The target was the bacterial peptidoglycan-associated protein: MTTTSEKDRLAREQALIDESARQEKFRREEEGRLAGVSERTGADTRISQRAFMSEDVYFSYDSAALSSNAQDALRRKAEWMQNHPNVSVIIEGHCDERGTNAYNMALGDRRAESAKAFLVNLGIPRSRMTTISYGEESPAVPSHNESAWARNRRAHFVTE

The starting minibinder was: RELTPREREILEKFVRNREAIRAEYIRQGLDPPEALGDPDDVDSWLPEQRTQLRHVIKRAHEADRRR

Predicted complex (target, then binder):
């Protein structure tokens, strides 16, 4: 049974969904327009963006600490972003399946935030980076073994 | 306009996940990051939270198309 205060909250949440859909429609239309204008150079940019997004940043079990290899990957991320100053990114935090969903949602958030903080220290503006956690819910490899779990403990970068 | 059942499911999950993350930070004695915002005060959400929601919706639609 919905109270008056809950009705007001749901209405505001609905408005936020509608605003998000309008923003996504506008962004999609703008991307289509820009893609048409830069068709020749657009192919090189798309290949570069795909390569950028394909390199994940990996974490050890139950940790959001950045290993030497993770820091090297993040330095490559920063270099790319500095050369593409109009690109913003989503940093997705991911975990392997071990532990509760709530625990892994928070661990994924800490992983994404660790990656963001490192990039801020390298000079990337905070406004270019948005973090989100998927916890254990979106595995890169859905198998139940150490090889798969190592691939799932990651920060994944998506360009906007 | 009215939310579709799928849109409502996505939003409700997004809010539950943020509540769970905030609660888990607090349980662990850590400060929740500003980017989580206040799940009980949607009007206070920053551009970052709106970007997060847009991304989650996009990912959910992509996942639905693969099924």

All structures and effects described here were computed, not measured in experiments.

According to the structural model, L30K with P33K left binding essentially unaffected. In the binder's loop, Lys30 put a positive charge near the target's Arg110, and Lys33 lost proline's contact with the target's Glu113. The pose shifted, trading some contacts for others, and the starting design remained the incumbent.

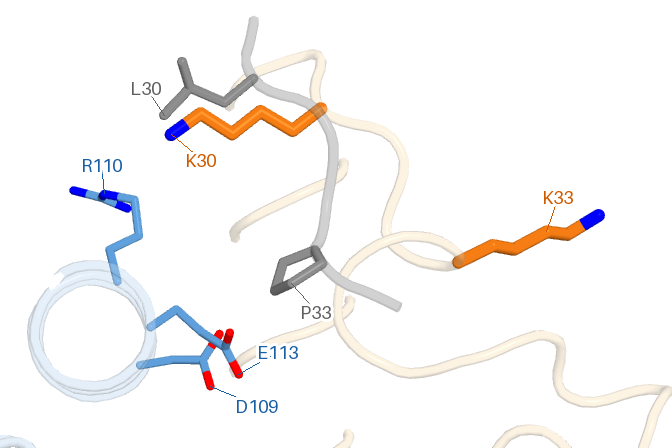
L30K and P33K near the target's Asp109, Arg110 and Glu113, with old side chains gray, new ones orange and target residues blue. Dashes in these pictures mark polar contacts in a single prediction; a bond that most other predictions lack is treated as absent in the text.

There was reason to expect that L3S with Y25R made binding stronger. On the binder's first helix, Tyr25 had hydrogen-bonded to the target's Asp109 and lain against its Arg110, whereas Arg25 formed a salt bridge with Asp109. Ser3 gave up leucine's contacts with the target's Gln14 and Ile17, and the pose shifted. Neither mutation could be credited alone, and both entered the new incumbent.

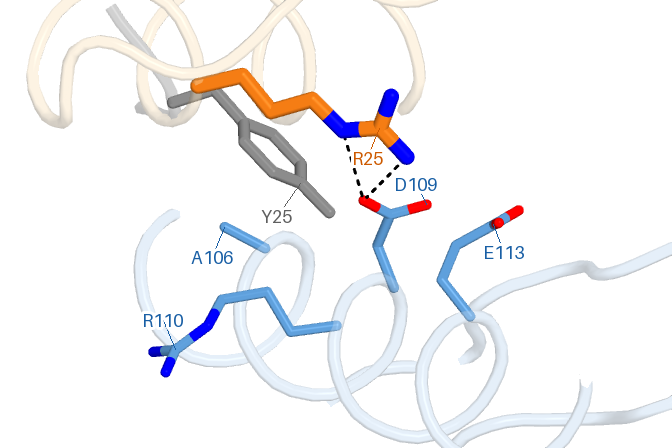
Y25R beside the target's Ala106, Asp109, Arg110 and Glu113.

The I21T, Q28E mutant was predicted to have reduced affinity. In the first helix, Thr21 touched the target's Ala106 and Asp109 but lost isoleucine's contact with Met105, perhaps because a smaller, polar side chain suited methionine poorly. Glu28 lost a faint contact with the target's Arg110. The incumbent stayed.

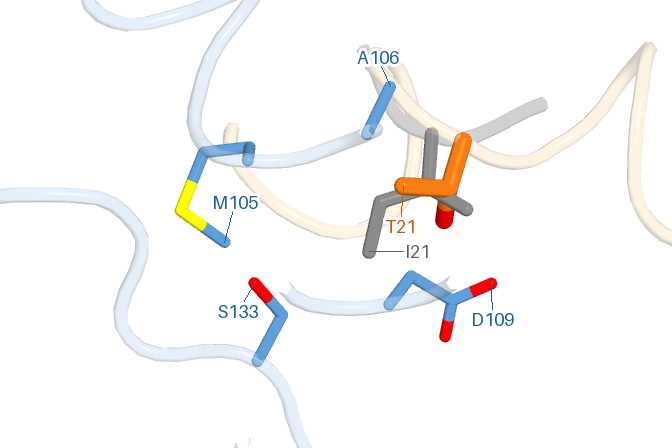
I21T beside the target's Met105, Ala106, Asp109 and Ser133.

In the model, F14L with I21V left binding about the same. Leu14 only grazed the target's Ile132, where phenylalanine had rested, while Val21 preserved the contacts with the target's Met105 and Asp109. Smaller hydrophobic residues seemed tolerable here, but neither was adopted.

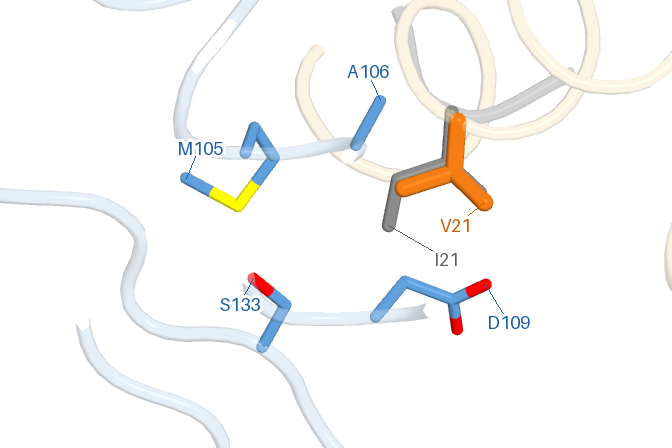
I21V beside the target's Met105, Ala106, Asp109 and Ser133.

R25Y with R59L was expected to make binding much weaker. Tyr25 regained its original contacts as the pose shifted. On the binder's second helix, Arg59 had formed a salt bridge with the target's Glu92, hydrogen-bonded to its Ser138 and leaned against its Tyr134. Leucine kept only the Tyr134 contact, so the missing polar interactions were a likely cause. The mutant was discarded.

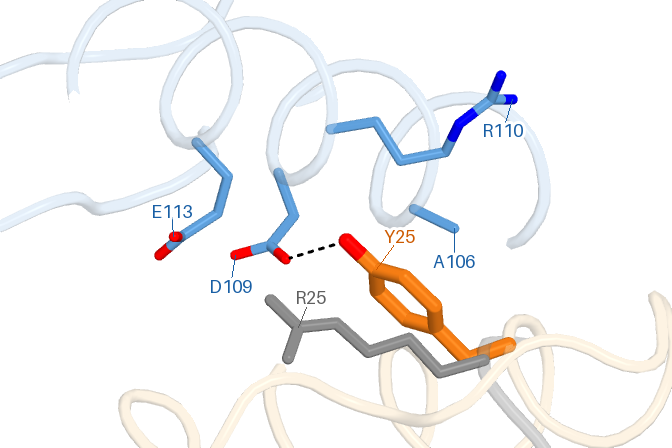
R25Y beside the target's Ala106, Asp109, Arg110 and Glu113.

The E48R, R59I mutant showed a large predicted loss of affinity and was dropped. It could not be placed reliably on the target, so its contacts were unknown. Isoleucine could not have supplied Arg59's salt bridge, but the charge reversal at binder position 48, near the target's Lys116, may also have mattered.

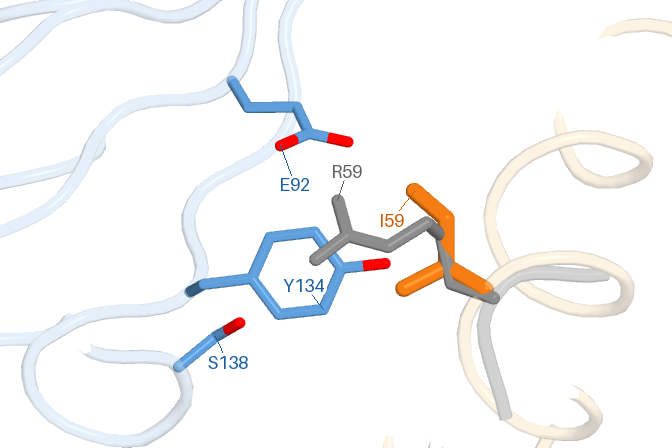
R59I, laid onto the earlier design's pose, beside the target's Glu92, Tyr134 and Ser138.

According to the model, N17L with R59Q decreased binding. Leu17, in the first helix, met the target's Met105 as asparagine had. Gln59, polar but uncharged, merely brushed the target's Glu92 and Tyr134, suggesting that polarity alone could not replace arginine's charge and reach. The incumbent was retained.

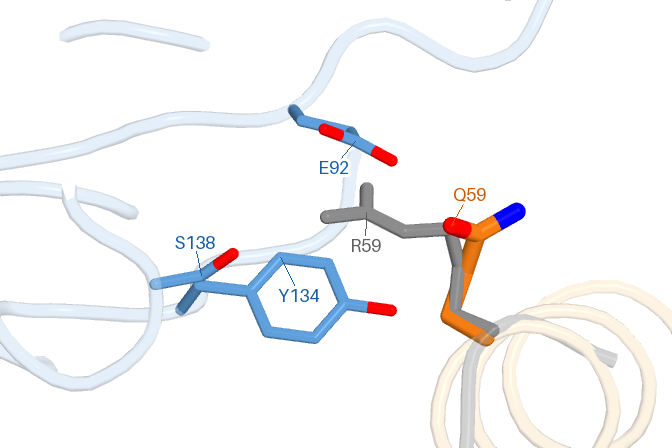
R59Q beside the target's Glu92, Tyr134 and Ser138.

There was reason to expect that E24L with R59E made binding far weaker. Leu24 preserved the first helix's contact with the target's Ala106. Glu59, however, set a negative charge beside the target's Glu92, probably turning attraction into repulsion. Neither mutation was kept.

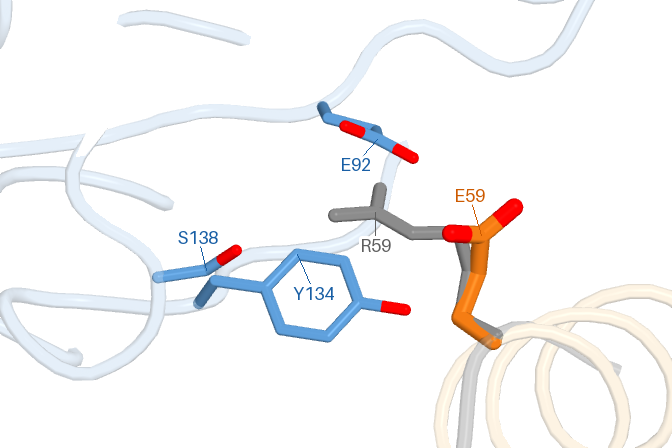
R59E beside the target's Glu92, Tyr134 and Ser138.

The R25H, Q52D mutant was computed to be strongly affinity-reducing and was set aside. His25 touched the target's Ala106 and Asp109 without a salt bridge. In the second helix, Gln52 had lain across the target's Thr130 and Ile132 and hydrogen-bonded to the backbone of Thr131. Aspartate, shorter and lacking a side-chain donor, scarcely reached that strand. Either loss could have contributed.

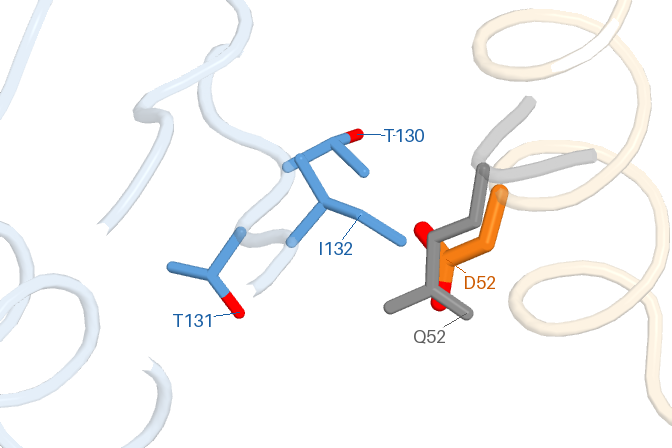
Q52D beside the target's Thr130, Thr131 and Ile132.

In the structural model, A20R with E48D had little effect on binding. Arg20 touched the target's Ala102 just as alanine had, finding no charged partner, and Asp48 kept only a glancing contact with the target's Thr130. The incumbent stood.

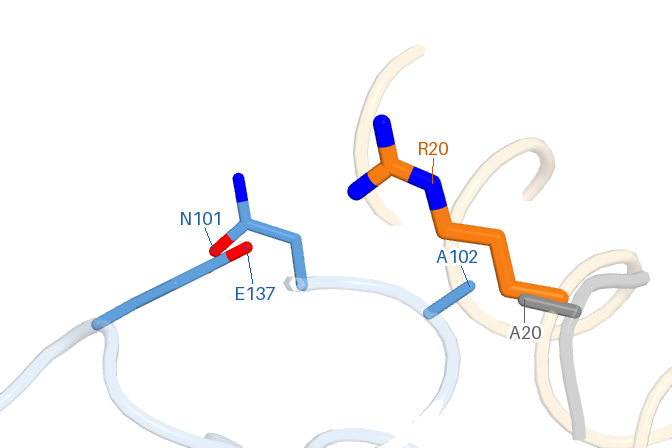
A20R near the target's Asn101, Ala102 and Glu137.

N17A with H55V was expected to weaken binding greatly. Ala17 hardly reached the target's Met105. In the second helix, His55 had nestled among the target's Ile90, Tyr134 and Val158 while hydrogen-bonding to its Glu92. Valine touched Ile90, Thr130 and Ile132 instead and could make no such bond, suggesting that hydrophobic contact alone was insufficient. The mutant was rejected.

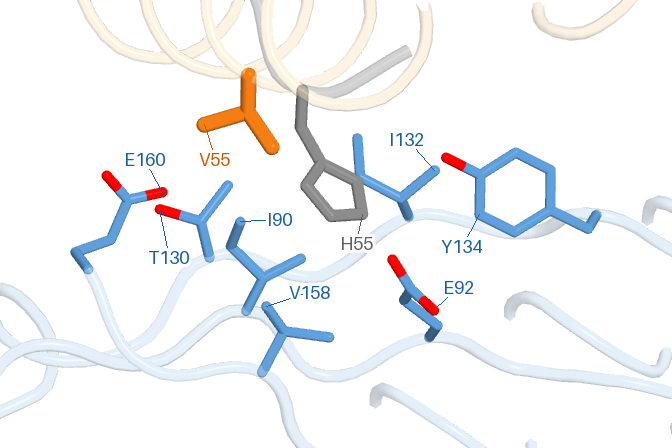
H55V among the target's Ile90, Glu92, Ile132, Tyr134 and Val158.

For the I21V, Q52F mutant, the prediction was a large fall in affinity. Phe52 still touched the target's Thr130 but lost Ile132 and the backbone hydrogen bond, while Val21 lost the target's Met105. The salt bridge from binder Lys13 to the target's Glu137 also disappeared. Since I21V had been tolerated earlier, Q52F was the likelier cause. The incumbent stayed.

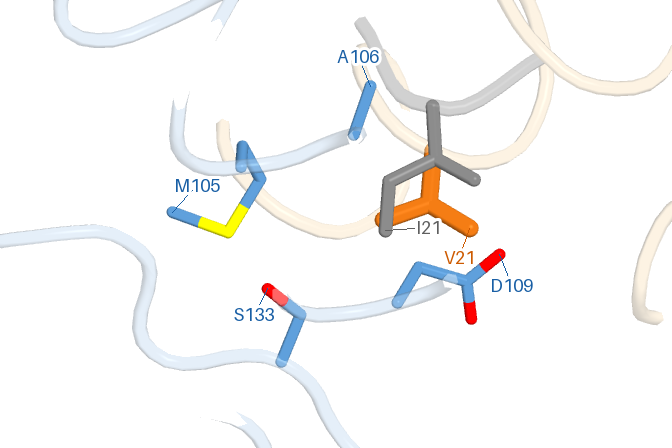
I21V beside the target's Met105, Ala106, Asp109 and Ser133.

According to the model, L46P with H55Y increased binding. Tyr55 kept the hydrogen bond to the target's Glu92 and the contacts with its Ile90 and Val158, and now pressed against Glu92 and Ile132 in place of Tyr134. Binder Arg54 also gained a salt bridge with the target's Glu160. A larger ring with a polar tip plausibly suited this mixed surface, although Pro46, in a loop with no lasting target contact, could have helped indirectly. This mutant became the incumbent.

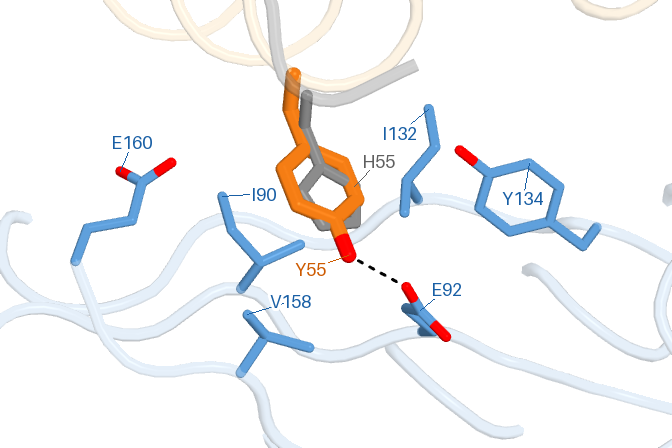
H55Y among the target's Ile90, Glu92, Ile132, Tyr134 and Val158.

There was reason to expect that A63E made binding neither stronger nor weaker. Farther along the second helix, Glu63 just reached the target's Ser138, where alanine had made no stable contact. A new salt bridge between binder Lys58 and the target's Glu160 brought no evident benefit, and the mutation was not kept.

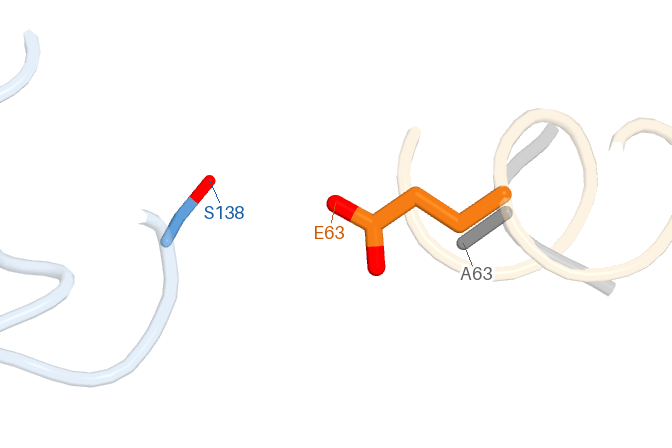
A63E near the target's Ser138.

The R25K, Y55W mutant was predicted to be affinity-neutral. Lys25 maintained the salt bridge with the target's Asp109. Trp55 lost the target's Ile132 but still met its Ile90 and Val158 and hydrogen-bonded to Glu92, consistent with a preference for an aromatic hydrogen-bond donor. The incumbent was unchanged.

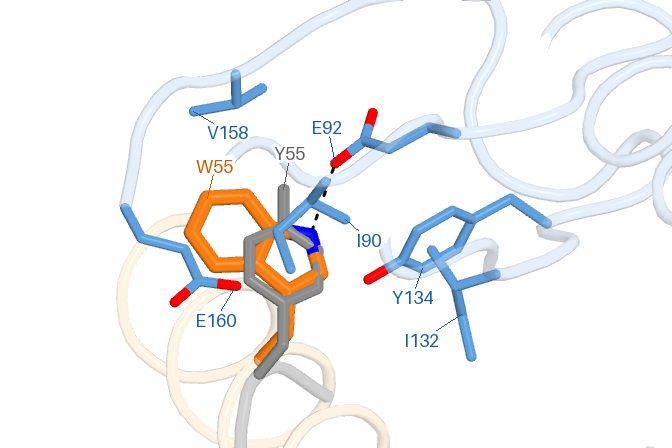
Y55W among the target's Ile90, Glu92, Ile132 and Val158.

In the model, E24I with Y55F decreased binding. Ile24 exchanged contact with the target's Tyr103 for Ala102. Phe55 stayed against the target's Ile90, Glu92 and Val158 but lost Ile132 and, lacking a hydroxyl, the hydrogen bond. That fitted the apparent need for a donor, though E24I might have shared the cost. Both were discarded.

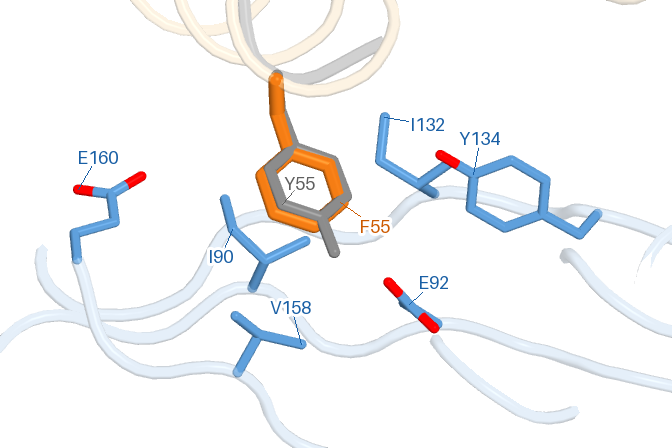
Y55F among the target's Ile90, Glu92, Ile132 and Val158.

N17Y was expected to make binding weaker. Tyr17 kept asparagine's contact with the target's Met105 and added both packing and a hydrogen bond with its Glu137. These contacts did not explain the decline, and Asn17 was retained.

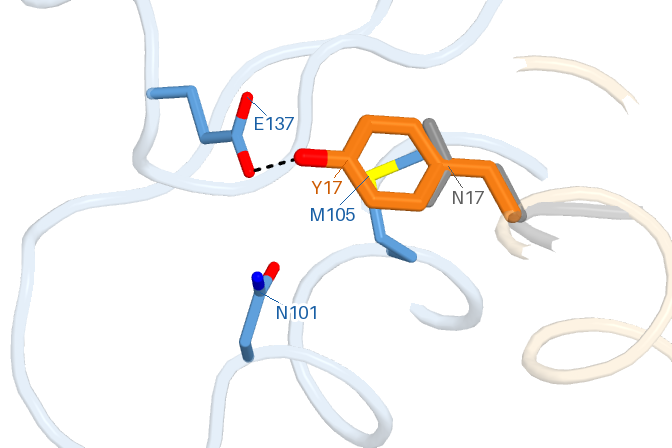
N17Y near the target's Asn101, Met105 and Glu137.

The R25Y mutant was computed to be affinity-enhancing and became the incumbent. Tyrosine replaced the salt bridge to the target's Asp109 with a hydrogen bond and spread its ring over Ala106, Asp109 and Arg110, a broader fit that may have outweighed the charge pairing. This reversal suggested that the earlier gain from L3S with Y25R came from L3S or depended on context, and it further implicated R59L in the decline seen with R25Y and R59L.

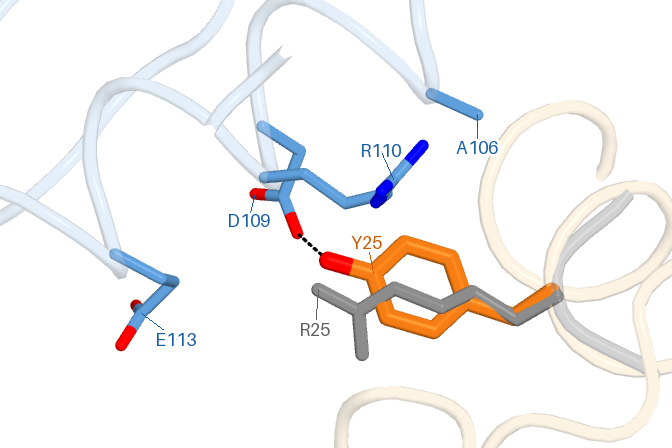
R25Y beside the target's Ala106, Asp109, Arg110 and Glu113.

According to the structural model, F14Y with R54Y decreased binding. Tyr14 only skimmed the target's Ile132, and Tyr54 made no lasting contact where arginine had paired with the target's Glu160. Because a similar loosening at position 14 had been tolerated with leucine, the lost salt bridge seemed the likelier cause. The incumbent stayed.

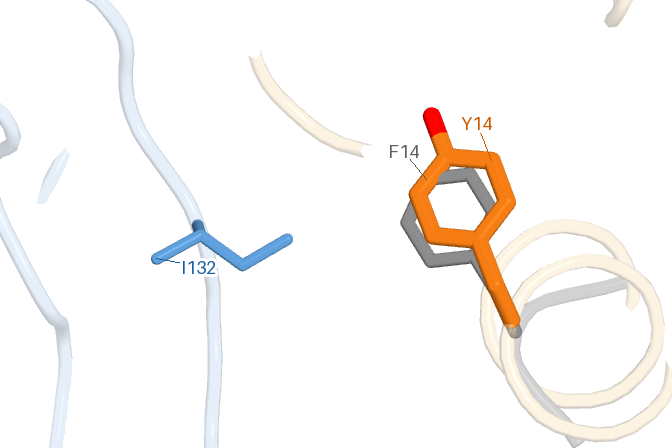
F14Y beside the target's Ile132.

The best design overall carried L3S, L46P and H55Y, with Tyr25 restored, and was predicted to bind far better than the starting design: RESTPREREILEKFVRNREAIRAEYIRQGLDPPEALGDPDDVDSWPPEQRTQLRYVIKRAHEADRRR

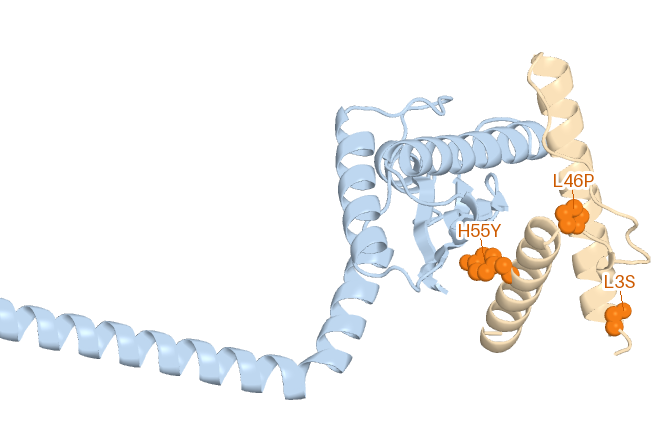
The final complex, with the target pale blue, the binder pale orange and side chains differing from the start as orange spheres.

The predictions favored a binder whose second helix lay along the target's strands and satisfied their polar groups. Binder position 59 called for arginine facing the target's Glu92, and position 55 for an aromatic donor, such as tyrosine, that bonded to Glu92 while covering Ile90 and Val158. Glutamine at 52 suited the backbone of the target's Thr131, and arginine at 54 its Glu160. On the binder's first helix, the predictions favored tyrosine at 25 against the target's Asp109 and Arg110, with a hydrophobic residue at 21 and asparagine at 17 beside its Met105.

The changes to avoid, mostly inferred from paired mutations, were neutral or acidic residues at binder position 59, side chains unable to donate a hydrogen bond at 52 or 55, and tyrosine at 17. Added charges at the margins, such as Arg20 and Glu63, brought no predicted gain.